Q: The target is the Death on curing protein (Doc toxin) from Pseudomonadota: MTSAVQWEKQAQADREAIFRYLYKEAGLAVASATDDRFVSMADILQDNPQAGVKAGKTEKQRKLVVPRFPFIIVYAVEEQVVRILRVLHTSRKIAGHYRKS

The starting binder is a nanobody, numbered sequentially along its chain: QVQLQESGGGLVQAGGSLRLSCAASGHTSSIVAVGWFRQAPGKEREFVGAIIRRFGPTSYADSVKDRFTISRDNAKNTVYLEMNNLKPEDTAVYYCAAMLRPSNLLRRPEYYDYWGQGTQVTVSS

A: Every structure and every effect on binding discussed here is a computer prediction rather than a measurement.

Q: What does P57V, in the binder's CDR2, do?

A: Predicted affinity is about the same. Proline rests against target F19 and R20, and valine keeps both while reaching Y23. Binder R54 also settles against target S32, but the backbone of binder F55 loses its hydrogen bond to target R20. The gains and the loss may cancel, and the starting design remains the running best.

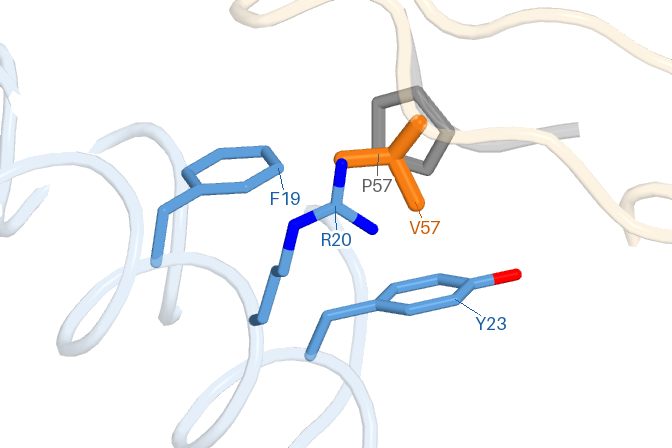
P57V beside target F19, R20 and Y23, with the old side chain in gray, the new one in orange and target residues in blue. Only one of the repeated predictions is pictured each time, with dashes for its possible hydrogen bonds; some don't hold up in repeat predictions, and the text doesn't count them.

Q: What about P57I together with S103R in CDR3?

A: This mutant is predicted to bind better and becomes the running best. Isoleucine covers target F19 and R20 as proline does, while position 103 only grazes target L28 with either side chain. As with valine, binder R54 gains target S32 and binder F55 loses its backbone hydrogen bond. Isoleucine may fit the nonpolar surface more fully, but neither swap can be credited alone.

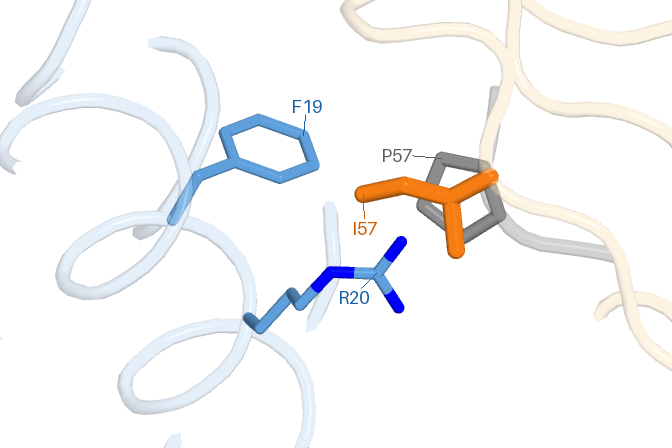
P57I with target F19 and R20.

Q: How does R54K, in CDR2, fare?

A: Predicted affinity is higher, so lysine is carried forward. Both side chains lie against target F19, S32 and D35 and form salt bridges with D35 and D36, an acidic patch that suits a positive charge. Lysine gives up arginine's hydrogen bond to the S32 backbone and sits near the like charge of target R15, while binder L106 eases away from target Y23. Those contact changes do not explain the gain.

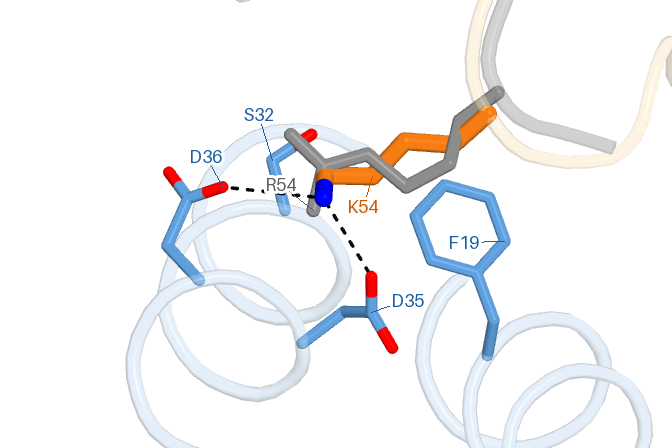
R54K with target F19, S32, D35 and D36.

Q: And D113N, in CDR3?

A: Predicted binding is essentially unchanged. Neither aspartate nor asparagine makes lasting contact with the target, so removing this negative charge seems to matter little. The running best keeps D113.

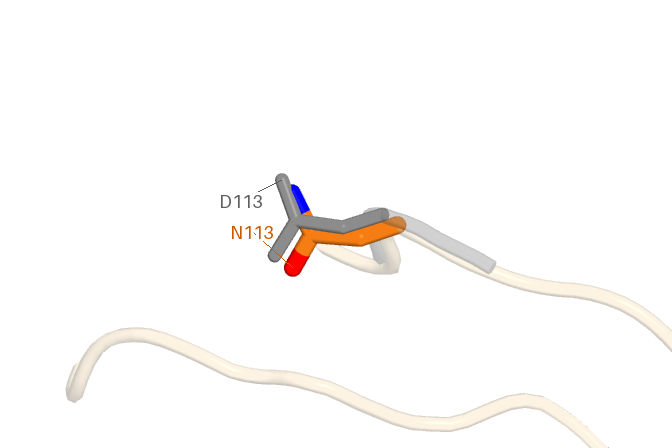
D113N, with no target residue close enough to draw.

Q: Suppose S30N and V34I in CDR1 are combined with L105P and R107S in CDR3?

A: The mutant is predicted to bind more tightly, and all four swaps enter the running best. None of these positions holds a contact with the target before or after, yet binder V32 now leans on target L28. The swaps may reshape or steady the loops, since proline restricts the backbone, but their individual contributions are unknown.

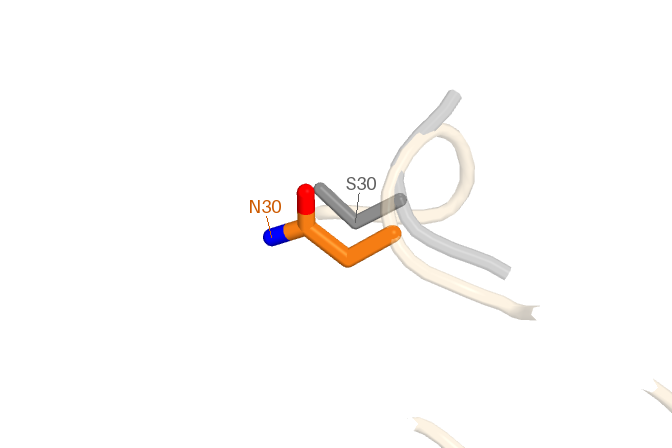
S30N, with no target residue near enough to show.

Q: What happens with F55R and I57F, both in CDR2?

A: The mutant is much less likely to bind, by the model, and it has no reliable placement on the target. In the running best, binder F55 lies across target R15, E16, F19 and D35, and I57 covers F19 and R20. Arginine could bring an unwelcome charge near target R15, and a ring at 57 could crowd the site, but both ideas are conjecture. Neither swap is kept.

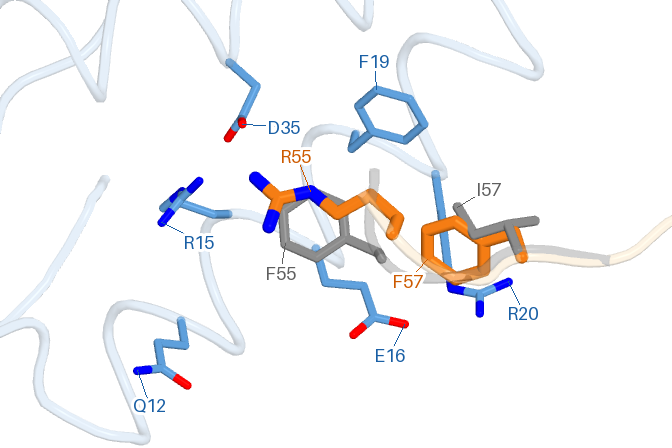
F55R and I57F laid onto the earlier design's pose, with target Q12, R15, E16, F19, R20 and D35.

Q: What does F55I do on its own?

A: It is predicted to impair binding sharply, so F55 stays. Isoleucine retains target E16 and F19 but no longer reaches R15 or D35. Binder I52 also loses target Y23, and binder K54 moves off target F19 and away from R15. A shorter, branched side chain apparently cannot replace the broad ring, even though it is hydrophobic.

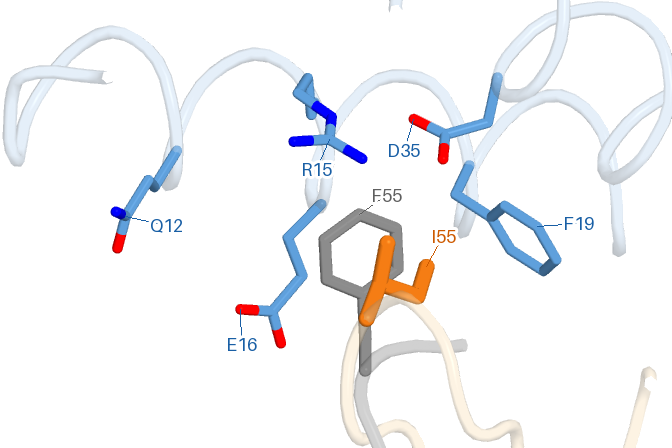
F55I with target Q12, R15, E16, F19 and D35.

Q: How about restoring starting residues with K54R, R103S, P105L and S107R?

A: Predicted affinity is far lower, and the running best stands. Arginine at 54 keeps the salt bridges to target D35 and D36 and regains the hydrogen bond to the S32 backbone. Position 103 still just brushes target L28, and 105 and 107 remain off the interface, but binder V32 loses its contact with L28. The result fits the earlier preference for lysine and suggests that the CDR3 residues matter indirectly, without isolating any swap.

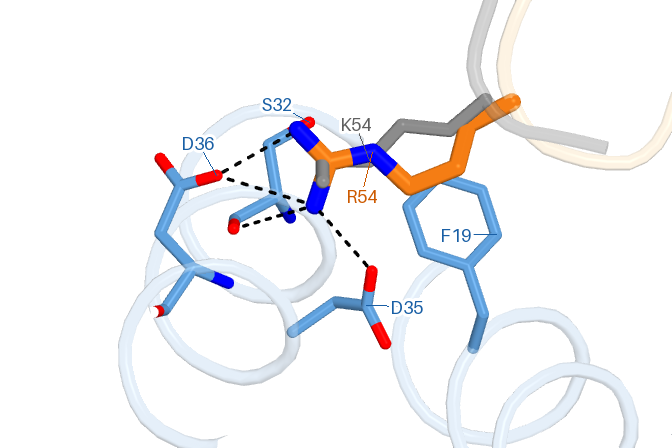
K54R with target F19, S32, D35 and D36.

Q: What is the effect of F55H?

A: This mutant is predicted to bind far worse and is set aside. Histidine keeps phenylalanine's contacts with target R15, E16 and F19, and it meets D35 through a hydrogen bond. Its ring is smaller and more polar, however, and the bond probably does not make up for the lost nonpolar surface.

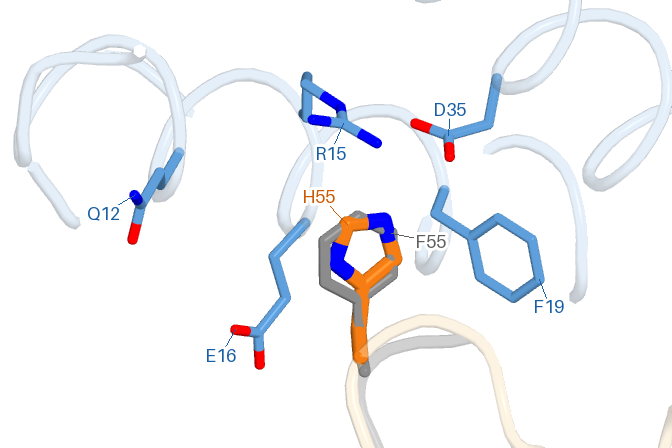
F55H with target Q12, R15, E16, F19 and D35.

Q: And F55M?

A: The model expects much weaker binding, so phenylalanine is retained. Methionine still touches target R15, E16 and F19 but loses D35. It is nonpolar, yet flexible and without a flat face. Taken with isoleucine and histidine, this suggests that the site favors size, ring shape and hydrophobicity together.

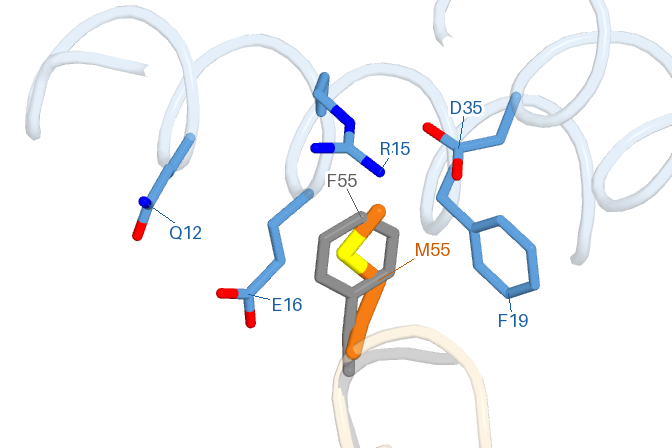
F55M with target Q12, R15, E16, F19 and D35.

Q: What comes of V32I in CDR1, along with K54R, I57P and R103T?

A: Predicted affinity is lower, and none of the swaps is kept. Isoleucine at 32 meets target L28 as valine does, threonine at 103 skims it as arginine does, and proline at 57 keeps target F19 and R20. Arginine at 54 holds the salt bridges and trades its snug contact with target S32 for a hydrogen bond to that residue's backbone. Binder F55 also recovers its backbone bond to target R20. The added hydrogen bonds bring no net benefit, and the contacts do not reveal the cause of the decline.

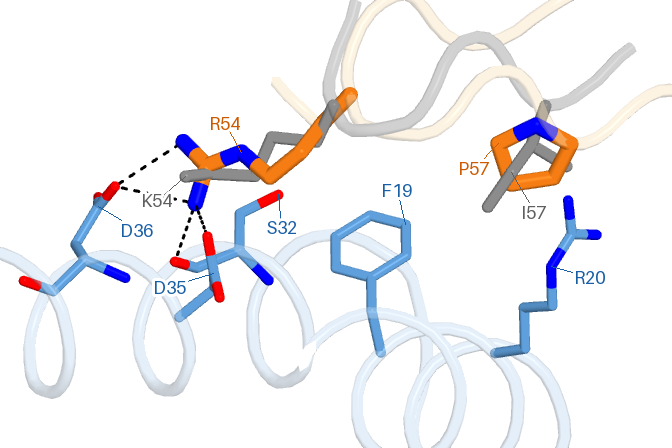
K54R and I57P with target F19, R20, S32, D35 and D36.

Q: What if F55H comes with R103T, N104G and L106F in CDR3?

A: Binding becomes far less likely, by the model, which cannot settle on a position for this mutant. In the running best, binder N104 sits against target G27 and hydrogen-bonds to the L28 backbone, while R103 grazes L28 and L106 grazes Y23 and L28. Glycine removes the side chain at 104 and may loosen the loop. F55H alone is already very costly in the predictions, so the CDR3 swaps cannot be judged separately. The running best is unchanged.

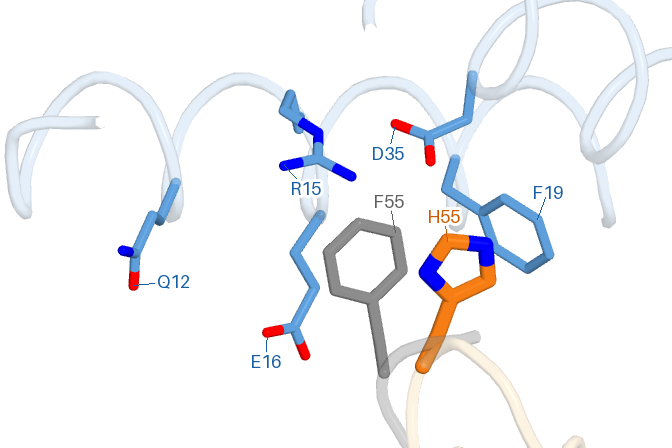
F55H laid onto the earlier design's pose, with target Q12, R15, E16, F19 and D35.

Q: How do K54R, F55V, N104T and L106H fare together?

A: The mutant is predicted to bind much more weakly and is dropped. Valine at 55 touches target F19 and R20, with a backbone hydrogen bond to R20, but loses R15, E16 and D35. Arginine at 54 keeps the salt bridge to target D35 but loses D36 and S32, and binder I57 leaves target F19. Threonine at 104 and histidine at 106 both rest on target L28, but N104's backbone bond to it and its contact with G27 are gone. Both loops lose contacts, so the cost may be shared.

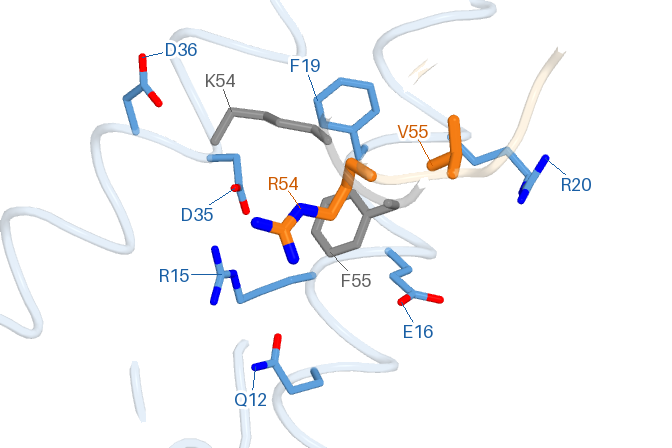
K54R and F55V with target Q12, R15, E16, F19, R20, D35 and D36.

Q: What about I52L in CDR2, with R103L, N104K and L106Y?

A: Predicted affinity falls steeply, leaving the running best in place. Leucine at 52 covers the same hydrophobic patch as isoleucine, target F19, Y23 and L28, and position 103 still only brushes L28. Tyrosine at 106 gains closer contact and a hydrogen bond with target Y23. Lysine at 104, however, loses asparagine's hold on target G27 and the L28 backbone. That is the most visible loss, although the other swaps may contribute.

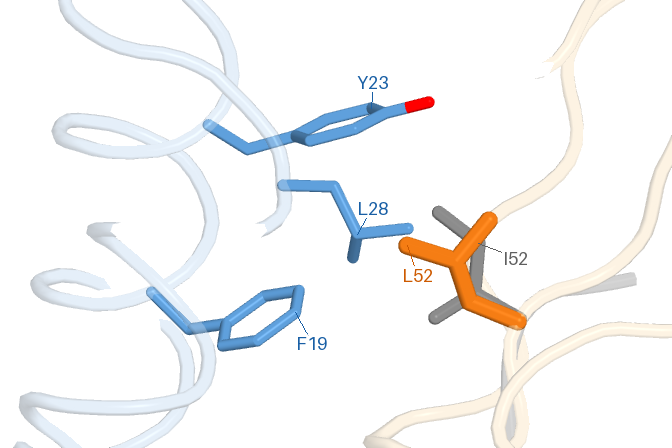
I52L with target F19, Y23 and L28.

Q: What does I57E do?

A: It is predicted to impair binding, so isoleucine stays. Glutamate keeps the contacts with target F19 and R20 and adds a salt bridge to R20, but it also approaches the negative charge of target E16. That repulsion, plus the cost of placing a charge against F19, plausibly outweighs the new bridge.

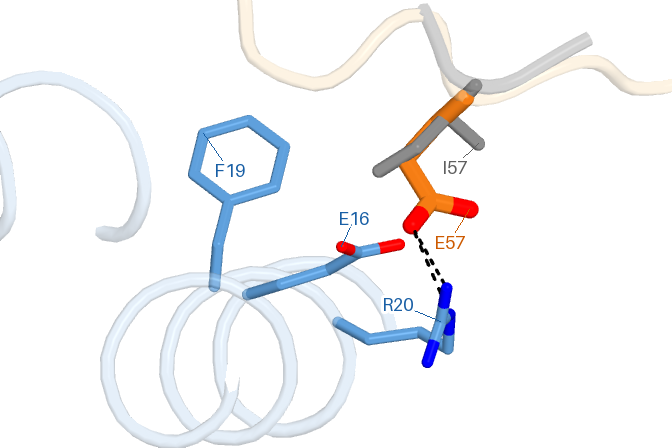
I57E with target E16, F19 and R20.

Q: And P102W with L106I, both in CDR3?

A: The pair is predicted to bind far worse and is not carried forward. Proline at 102 nestles against target L28 and A29, whereas tryptophan touches L28 and S32 and loses A29. Isoleucine at 106 moves onto target L28, which leucine only grazes, and binder V32 loses that residue. The bulky tryptophan may disturb a compact fit around L28, though L106I could share responsibility.

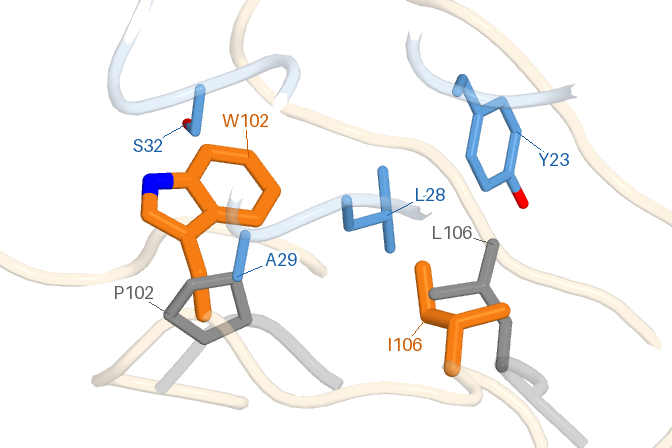
P102W and L106I with target Y23, L28, A29 and S32.

Q: How does F55Q fare?

A: Predicted affinity is much lower, and F55 remains. Glutamine touches target F19 and hydrogen-bonds to D35 but gives up R15 and E16. Binder K54 also slips off target F19 and S32 and away from R15. As with histidine, a polar bond to D35 appears to be a poor substitute for the phenyl ring.

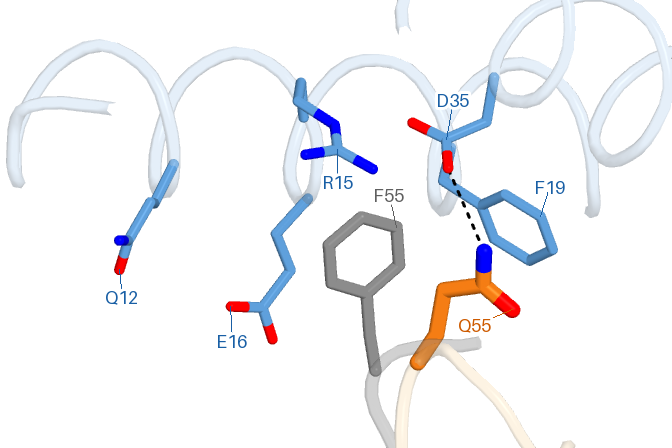
F55Q with target Q12, R15, E16, F19 and D35.

Q: What happens when K54R and I57P are joined by R101N and D113N in CDR3?

A: This mutant is predicted to bind more weakly and is not kept. Positions 101 and 113 stay clear of the target, and proline at 57 keeps target F19 and R20. Arginine at 54 retains the salt bridges and again exchanges close contact with target S32 for a bond to its backbone, while binder F55 regains its backbone bond to target R20. K54R and I57P also appear together in an earlier mutant with lower predicted affinity, which casts suspicion on them without clearing R101N.

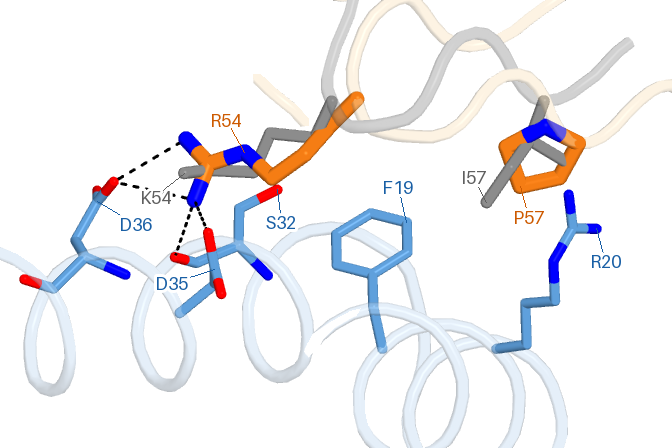
K54R and I57P with target F19, R20, S32, D35 and D36.

Q: What does M99G, in CDR3, do?

A: Predicted binding is about level, and the running best keeps methionine. M99 only skims target L28, and glycine has no lasting contact. Binder V32 also loses L28, which suggests that this contact is not essential and may not explain the outcomes of the other mutants that gain or lose it.

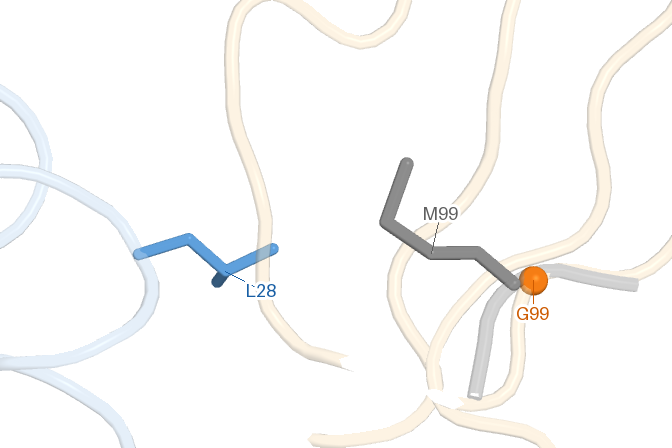
M99G with target L28.

Q: Which design is best overall?

A: It is the one carrying S30N, V34I, R54K, P57I, S103R, L105P and R107S. It is predicted to bind far better than the starting design, with a confidently modelled interface.

Its sequence is: QVQLQESGGGLVQAGGSLRLSCAASGHTSNIVAIGWFRQAPGKEREFVGAIIRKFGITSYADSVKDRFTISRDNAKNTVYLEMNNLKPEDTAVYYCAAMLRPRNPLSRPEYYDYWGQGTQVTVSS

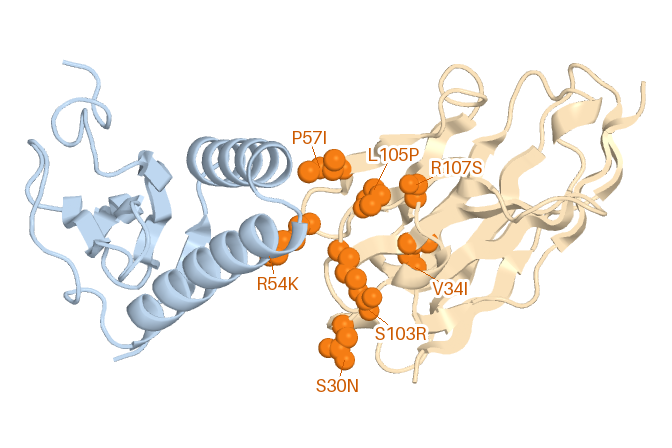
The whole final complex, with the target in pale blue, the binder in pale orange and side chains that differ from the start as orange spheres.

Q: What does this target want from a binder?

A: The predictions favor a CDR2 that gathers around F19 on a helical face of the target. The clearest preference is for phenylalanine at binder position 55, spanning target R15, E16, F19 and D35. At 54 they favor lysine over arginine, paired with target D35 and D36. Nonpolar side chains flank these: binder I52 over target F19, Y23 and L28, and I57 over F19 and R20.

Around target L28, the best design uses compact P102 and an N104 that hydrogen-bonds to the target backbone, though these are only changed alongside other swaps. Binder V32 adds a contact that seems dispensable. Residues off the interface can matter too, so N30, I34, P105 and S107 are best kept as a group.

The predictions argue against replacing F55 with aliphatic or polar residues, against glutamate at 57 and, less certainly, against a bulky 102 or losing N104. On this surface, an extra hydrogen bond or salt bridge does not appear to repay the loss of a close nonpolar fit.